Engineer: The target is an antitoxin from Bacillota, with this sequence: MKRSDKERLKKIVATWESLKAEMHKRGITPELLLEDEFSQWAVTTPLYNIGEQVYQLSPEFKASYPEQPWNMVAGLRHRLVHDYDGINWSIIVEVLFEDMEPFVTAVNAILAGM

The starting binder is an antibody Fv: VH: QVQLQESGPGLVKPSETLSLTCTVSGFSREYAFYHWVRQAPGKGLEWLGVINTSRSTNYNTPFTSRLTISVDTSKNQFSLKLSSVTAADTAVYYCARSSLLALAHWGQGTLVTVSS VL: EIVLTQSPDFQSVTPKEKVTITCRASQSVDAALHWYQQKPDQSPKLLIKHANLLESGIPSRFSGSGSGTDFTLTINSLEAEDAATYYCQQGYSTQWTFGQGTKLEIK

This is the structural model for those sequences.
């Protein structure tokens, strides 16, 4: 339970850092993501995987950190595959460029206390 | 702290265009999402649409033919234009900014009355 | 369009009591359901985001629960200052919608 949650948190951080580095290397901006299918593909799988890791965190662990946006991040699984009008890239841009870094910073702080 | 303030005429004649500006101050982000929400007197909240700083928009479907939301990043402002107004468009209009995909920051609201 | 139906429309409540407000969505909104408080002549204030995440600065007597179509806002030990209208809002679809509101008054 604690051991598998810790490994999932490590994977969330590693996946985010890899995605950030790749976005920087490829010059992926909000404007590019709104228009360019290749950039959209590049971010889809890493974000889905982060959402899945959060979904699989134990309920007990998430209850210990009730201030974190677990539901929003886990919900990325559904936003990246289940929108009747396709994926809403305006929403994904907000998550990528506004919301994800503070979340992963909090995950790193949790890991440091483990 | 993010502060939003609506401005514009409080009275608009029927069939004309309602035009409002929201000025954003206190906290600046390169990528932000700004919304307009309205509330008719004694009624509930109605979401009108959103714009981001990359100028991508999404409008509430009934308003797509009449609504324009735009942003001027050099002035930290975004605006609402609603054309062909009727008495049904009388409302308090709020500007808002989302965080974690929820409407976390709201302006104080401005009443716009549509009347001859 | 996803319709959100709140219950009750109105409730007269006694301080220190537990209050429950429900929000039902016409189709699943996952956990993308948010709660707002609006006092007379004031702007709405975000209370709860993503069903159960308490907004910073909101008293812990407020809590939220639910997923899919059925959601609940709970006020544990009501304070007089909690007299307001409460709205749920879904951010799941590309067309954001609000519930019709629940007005709480203090006895």
């Amino acid at each position: 339970m604690k051991r598998s949650d810790k490994e999932r948190l490590k994977k969330i951080v590693a996946t985010w850092e890899s995605l950030k580095a790749e976005m920087h290397k490829r010059g992926i901006t909000p404007e590019l993501l709104l228009e360019d299918e290749f950039s959209q593909w590049a971010v889809t799988t890493p974000l889905y995987n982060i959402g899945e890791q959060v979904y699989q965190l134990s309920p007990e662990f998430k209850a210990s950190y009730p201030e974190q946006p677990w539901n929003m991040v886990a919900g990325l699984r559904h936003r990246l595959v289940h929108d009747y009008d396709g994926i809403n890239w305006s929403i994904i841009v907000e998550v990528l460029f506004e919301d994800m870094e503070p979340f992963v910073t909090a995950v790193n702080a949790i890991l440091a206390g483990m | 702290q993010v502060q939003l303030q609506e401005s514009g005429p409080g009275l608009v004649k029927p069939s004309e265009t309602l035009s409002l500006t929201c000025t954003v101050s206190g906290f600046s982000r390169e990528y932000a999402f700004y919304h307009w929400v309205r509330q008719a007197p004694g009624k509930g909240l109605e979401w009108l649409g959103v714009i981001n700083t990359s100028r991508s928009t999404n409008y509430n479907t009934p308003f797509t033919s009449r609504l324009t939301i735009s942003v001027d990043t050099s002035k930290n402002q975004f605006s609402l234009k609603l054309s062909s107004v009727t008495a049904a468009d009388t409302a308090v209009y709020y500007c808002a900014r989302s965080s974690l995909l929820a409407l976390a920051h709201w302006g104080q609201g401005t009443l716009v009355t549509v009347s001859s | 369009e996803i319709v959100l139906t709140q219950s009750p429309d109105f409730q007269s409540v006694t301080p220190k009591e537990k209050v429950t407000i429900t929000c039902r969505a016409s189709q699943s909104v996952d956990a993308a359901l948010h709660w707002y408080q609006q006092k007379p002549d004031q702007s709405p204030k975000l209370l709860i985001k993503h069903a159960n995440l308490l907004e910073s600065g909101i008293p812990s007597r407020f809590s939220g629960s639910g997923s899919g179509t059925d959601f609940t806002l709970t006020i544990n030990s009501l304070e007089a200052e909690d007299a307001a209208t409460y709205y749920c809002q879904q951010g799941y679809s590309t067309q954001w919608t609000f519930g019709q509101g629940t007005k709480l008054e203090i006895k």

Where do they meet?

Analyst: At a largely helical site. The heavy chain covers target residues Ser90 to Asp99, a mix of hydrophobic and acidic side chains, and reaches Pro30 and Glu31. The light chain lies mainly along Glu67 to Arg79. Binder residues carry H: or L:, target residues have no prefix, and numbering is sequential along each chain. All structures and effects here come from computational prediction, not measurement.

Engineer: What does the mutant H:N58H + L:D30E do?

Analyst: H:Asn58 grazes Asn88, while L:Asp30 rests against His78 and hydrogen-bonds to it. The pair is predicted to diminish binding sharply. No reliable pose emerges, so contacts cannot explain the loss or assign it to either swap.

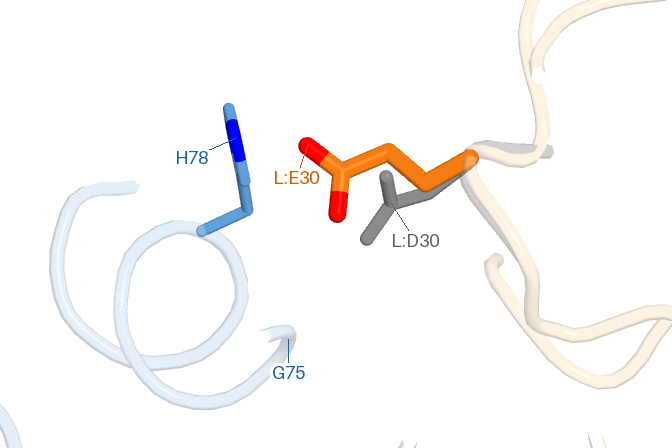
L:D30E is shown near Gly75 and His78, with the old side chain gray, the new one orange and target residues blue. Each close-up shows one of several predicted models, with close polar atoms joined by dashes; the discussion ignores those that don't recur across predictions.

Engineer: And H:F33L?

Analyst: H:Phe33, in CDR-H1, lies against Ser90, Val93 and Glu94. The swap is strongly favored by the calculation and becomes the current lead. Leucine keeps only the Glu94 contact, but H:Tyr31 now reaches Glu98, H:Asn52 hydrogen-bonds to Ser90, and the H:Leu100 backbone bonds to Glu94. L:Asp30 loses its hydrogen bond. The smaller side chain may let neighboring loops settle against the helix.

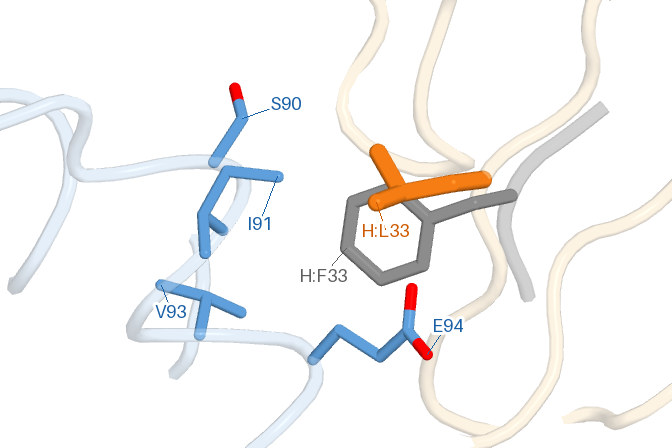
H:F33L is shown with Ser90, Ile91, Val93 and Glu94.

Engineer: How about L:D30N + L:A32Y?

Analyst: L:Asp30 still leans on His78, and L:Ala32 just reaches Arg79. The predicted effect is negative. Asparagine hydrogen-bonds to His78, while tyrosine contacts Met72, Gly75 and Arg79 and bonds to the backbone of Met72 and Leu76. These added contacts do not explain the decline, though accommodating a large ring may carry a cost.

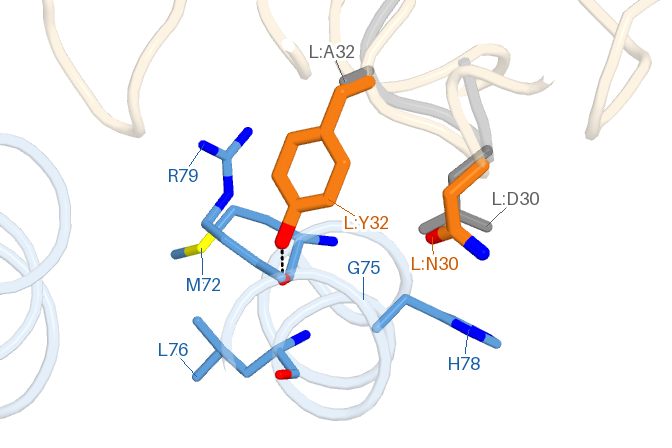
L:D30N + L:A32Y is shown with Met72, Gly75, Leu76, His78 and Arg79.

Engineer: What happens with H:L101V?

Analyst: H:Leu101, in CDR-H3, nestles among Met72, Ile91, Glu94 and Val95, with a backbone hydrogen bond to Glu94. The swap is expected to reduce affinity greatly, and the mutant has no dependable pose. Valine is shorter and branches next to the backbone, so it probably fits this mostly hydrophobic patch poorly.

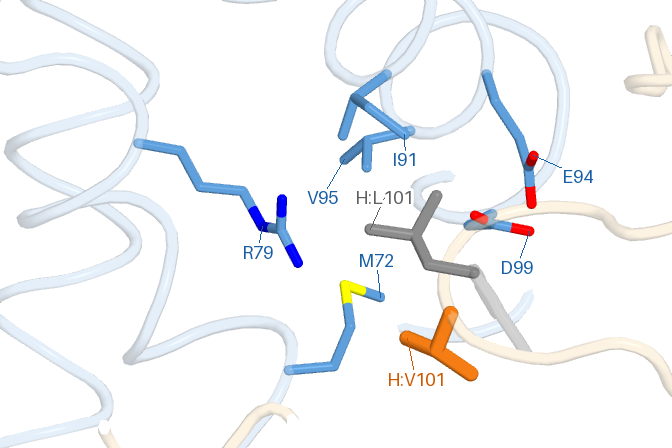
H:L101V is laid onto the earlier design's pose, near Met72, Ile91, Glu94 and Val95.

Engineer: And H:Y31R?

Analyst: H:Tyr31 sits against Pro30, Phe97 and Glu98. The swap is predicted to be highly deleterious. Arginine touches the same residues and adds a backbone hydrogen bond to Glu98, so the contacts alone give no reason. An aromatic ring plausibly suits the proline and phenylalanine surfaces better than a flexible, charged chain does.

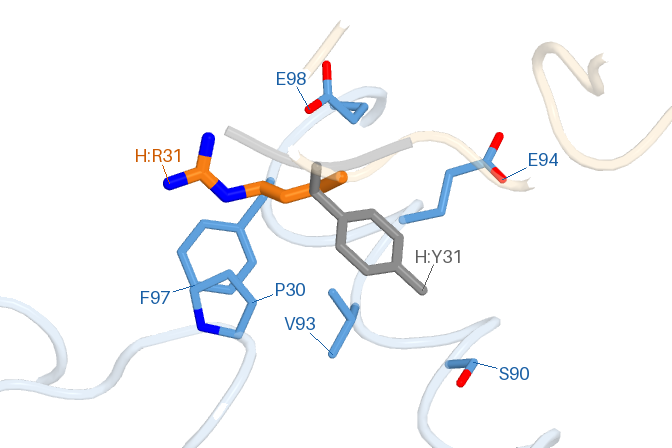
H:Y31R is shown with Pro30, Val93, Phe97 and Glu98.

Engineer: What about H:L101I + L:D30Q?

Analyst: H:Leu101 occupies the patch around Met72, Ile91 and Val95, and L:Asp30 touches His78. The pair is strongly disfavored by the calculation, and its placement is uncertain. Isoleucine branches early like valine, which suggests that shape matters at H:101, but the light-chain swap could contribute too.

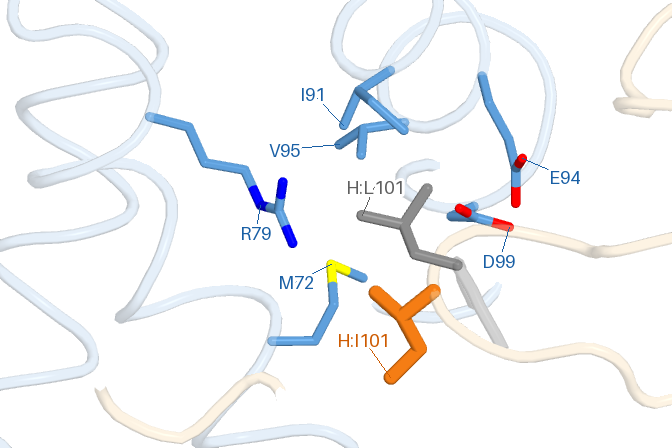
H:L101I is superimposed on the earlier design's pose, near Met72, Ile91 and Val95.

Engineer: How does H:Y31R + H:N52Q fare?

Analyst: H:Tyr31 covers Pro30, Phe97 and Glu98, and H:Asn52 hydrogen-bonds to Ser90. The predicted effect is strongly negative. Arginine makes the same contacts as in the single mutant, glutamine trades the Ser90 bond for contact with Val93, and H:Ser54 loses its bond to Glu31. The arginine could account for a large loss by itself, leaving glutamine's role unclear.

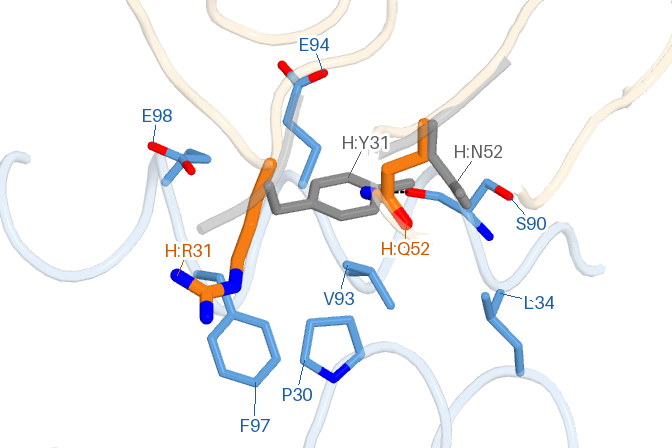
H:Y31R + H:N52Q is shown with Pro30, Ser90, Val93, Phe97 and Glu98.

Engineer: And H:S54L + H:S56K?

Analyst: In CDR-H2, H:Ser54 hydrogen-bonds to Glu31, while H:Ser56 only brushes Leu34 and Ser90. The pair is predicted to boost binding, and both swaps join H:F33L in the current lead. Leucine spreads over Pro30, Glu31 and Leu34, and lysine forms a salt bridge with Glu35. H:Arg29 gains salt bridges to Glu94 and Asp99, and the H:Glu30 backbone bonds to Glu98, though H:Leu100 loses its Glu94 bond. Nonpolar burial and charge pairing may both help.

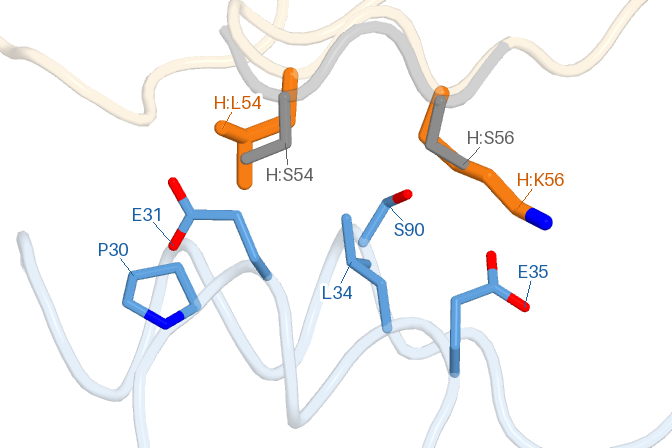
H:S54L + H:S56K is shown with Pro30, Glu31, Leu34, Glu35 and Ser90.

Engineer: What does H:L54G do from there?

Analyst: It removes the side chain covering Pro30, Glu31 and Leu34. The swap is expected to reduce affinity. Glycine scarcely reaches Leu34, and H:Arg29 loses its Glu94 bridge, although H:Leu100 gains backbone bonds to Glu94 and Asp99. This suggests that leucine's packing is useful, though glycine may also loosen the loop.

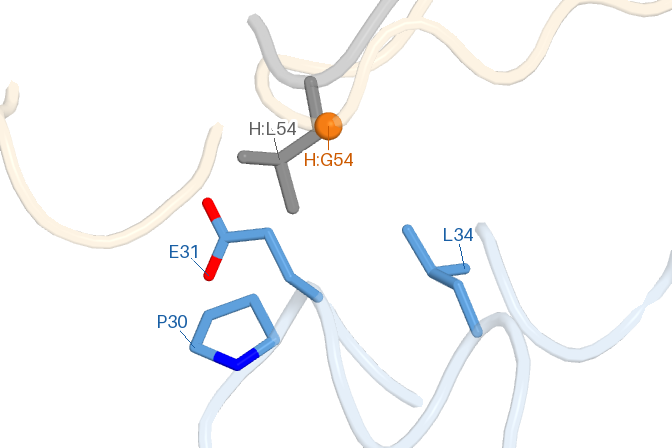
H:L54G is shown with Pro30, Glu31 and Leu34.

Engineer: How about H:N52P + L:S93K?

Analyst: Both positions are marginal in the current lead, H:Asn52 near Leu34 and Ser90, and L:Ser93 near Tyr84 and Asp85. The mutant is disfavored by the calculation. Proline skims Ser90, lysine forms a salt bridge with Asp83, and Glu94 regains its H:Leu100 backbone bond while losing its H:Arg29 bridge. Proline might strain CDR-H2, but the two effects cannot be separated.

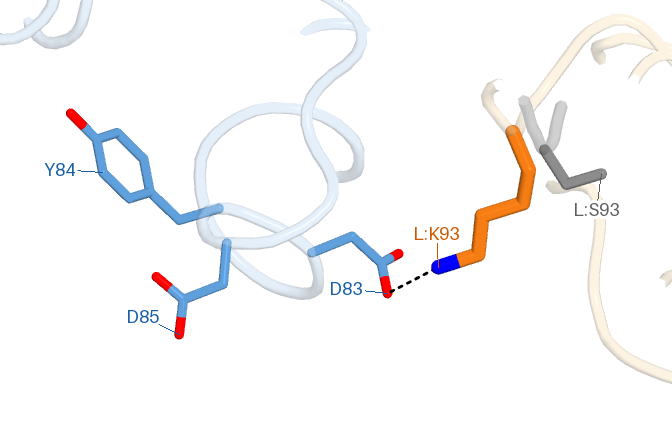
L:S93K is shown with Asp83, Tyr84 and Asp85.

Engineer: And L:A51R?

Analyst: L:Ala51, in CDR-L2, makes only glancing contact with Asn71. The swap is predicted to diminish binding. Arginine hydrogen-bonds to Asn71, but H:Arg29 loses its Glu98 bridge and L:Tyr92 comes off His78. The added bulk may shift the binder enough to outweigh the new bond.

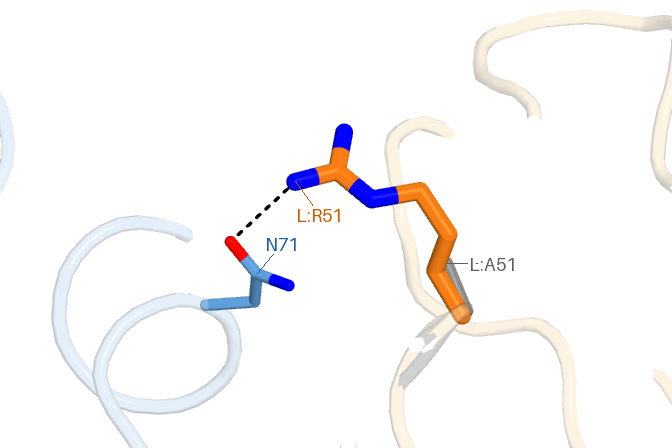
L:A51R is shown beside Asn71.

Engineer: What happens with H:R29H?

Analyst: H:Arg29 forms salt bridges with Glu94, Glu98 and Asp99 and also lies against Glu98. The swap is predicted to be neutral, and the current lead stays. Histidine makes just a hydrogen bond to Glu98. Those bridges may be worth little overall, perhaps because pairing charges means stripping water from them.

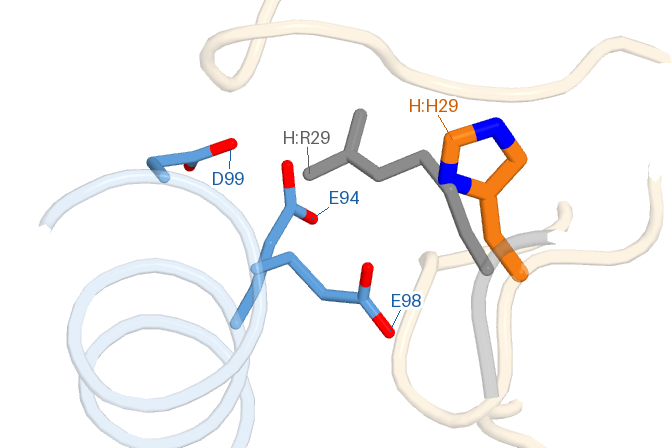
H:R29H is shown with Glu94, Glu98 and Asp99.

Engineer: And L:D30N by itself?

Analyst: L:Asp30 rests on His78. The predicted effect is negligible, so aspartate stays. Asparagine adds a hydrogen bond to His78, while H:Arg29 loses its Glu98 bridge. This points to tyrosine as the likelier problem in L:D30N + L:A32Y, although that mutant has a different background.

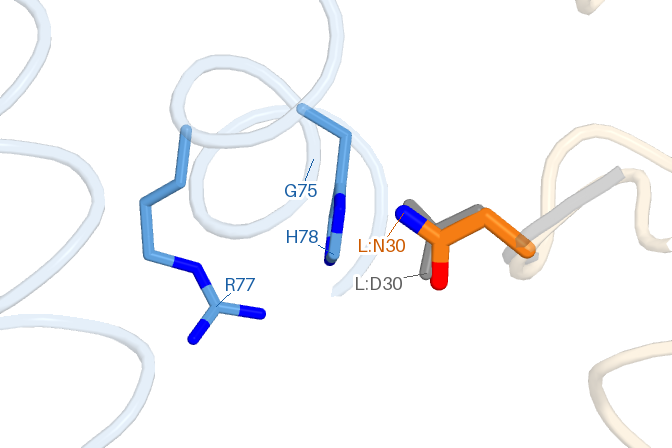
L:D30N is shown with Gly75, Arg77 and His78.

Engineer: What about H:S99D?

Analyst: H:Ser99, in CDR-H3, hardly meets Glu94. The swap is expected to enhance affinity and enters the current lead. Aspartate is just as peripheral. H:Leu33 picks up contact with Glu94, while the H:Arg29 bridge to Glu98, the H:Ser98 bond to Glu94 and the L:Leu53 contact with Gln68 disappear. These changes do not explain the gain, and an effect on loop shape is only a possibility.

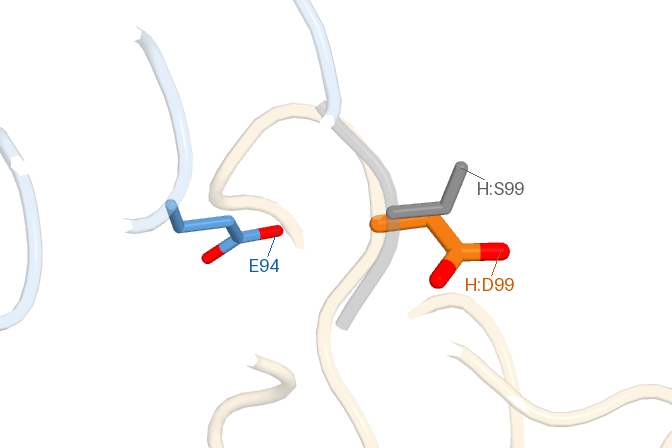
H:S99D is shown beside Glu94.

Engineer: And H:D99T?

Analyst: H:Asp99 only grazes Glu94. Replacing it is predicted to be deleterious. Threonine grazes the same residue, and L:Leu53 regains Gln68. Since aspartate outranks both serine and threonine with so little contact, its charge or shape may act indirectly within the binder.

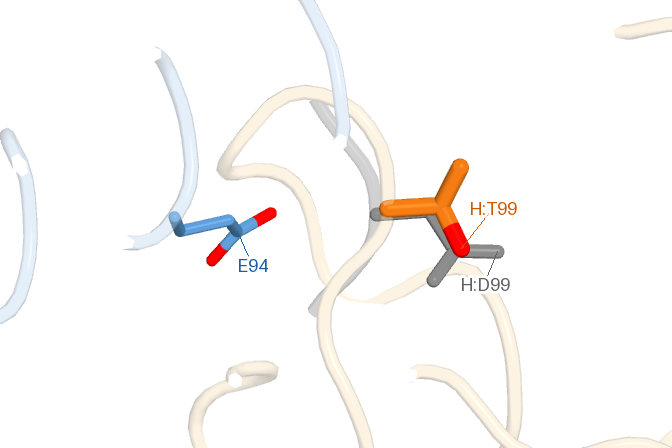
H:D99T is shown beside Glu94.

Engineer: How does H:Y31F + H:L101I fare?

Analyst: H:Tyr31 now covers Pro30, Val93, Phe97 and Glu98, with a backbone bond to Glu98, and H:Leu101 contacts Met72, Ile91 and Val95. The pair is predicted to diminish binding greatly. Neither new residue holds a consistent target contact, H:Arg29 loses its Glu94 bridge, and L:Tyr92 leaves His78. Isoleucine is the likelier cause, given the other H:101 mutants, but this pair does not isolate it.

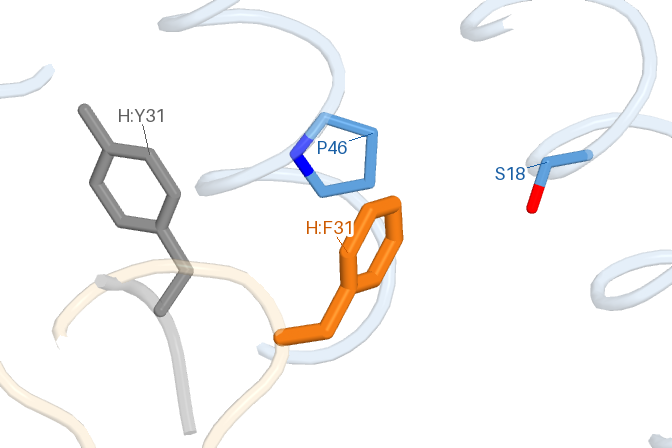
H:Y31F is shown with the old binder laid onto the new pose, near Ser18 and Pro46.

Engineer: And H:Y31F + H:L100P?

Analyst: H:Tyr31 starts with those same contacts, and H:Leu100 lies against Pro69 and Asp99. Affinity is expected to stay about the same, and neither swap is kept. Phenylalanine preserves tyrosine's contacts, so the hydroxyl looks dispensable, which casts further suspicion on H:L101I. Proline meets Met72, Glu94, Val95 and Asp99, perhaps compensating as H:Leu101 lets go of Met72 and Val95.

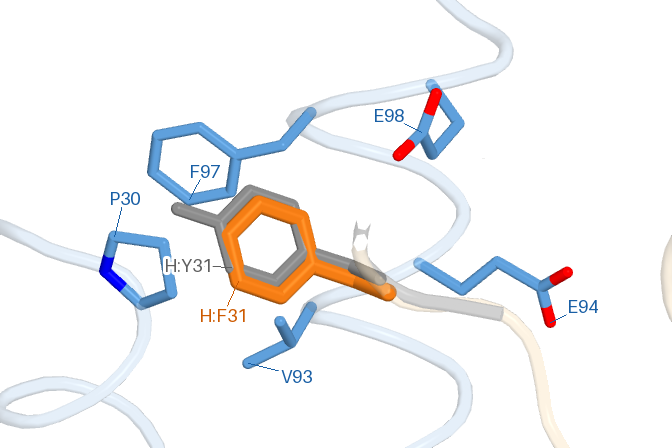
H:Y31F is shown with Pro30, Val93, Glu94, Phe97 and Glu98.

Engineer: Which design ranks highest overall?

Analyst: The one carrying H:F33L + H:S54L + H:S56K + H:S99D. The calculation strongly favors it over the start and models its interface with confidence. Its sequence is: VH: QVQLQESGPGLVKPSETLSLTCTVSGFSREYALYHWVRQAPGKGLEWLGVINTLRKTNYNTPFTSRLTISVDTSKNQFSLKLSSVTAADTAVYYCARSDLLALAHWGQGTLVTVSS VL: EIVLTQSPDFQSVTPKEKVTITCRASQSVDAALHWYQQKPDQSPKLLIKHANLLESGIPSRFSGSGSGTDFTLTINSLEAEDAATYYCQQGYSTQWTFGQGTKLEIK

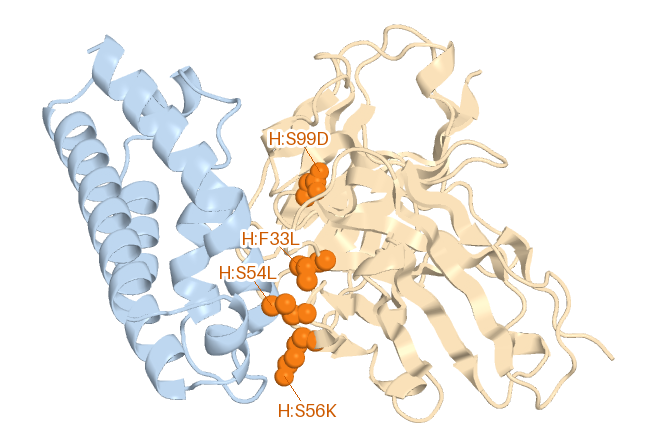
The whole final complex is shown with the target pale blue, the binder pale orange and the side chains that differ from the start as orange spheres.

Engineer: So what does this target want from a binder?

Analyst: The predictions favor well-fitted nonpolar side chains on the heavy chain. They favor leucine at H:101 against Met72, Ile91 and Val95, and an aromatic ring at H:31 against Pro30 and Phe97. Leucine is also preferred over phenylalanine at H:33, and over glycine at H:54, where it covers Pro30 and Leu34. Aspartate is favored at H:99 for unclear reasons. H:Lys56 has no separate support, and its Glu35 bridge is not among the final contacts. The light chain holds the region around Asn71, His78 and Arg79, with aspartate or asparagine acceptable at L:30.

The predictions argue against valine and probably isoleucine at H:101, arginine at H:31 or L:51, and probably a large ring at L:32. Extra hydrogen bonds and salt bridges are an unreliable guide to predicted affinity here, and side-chain fit appears to matter more.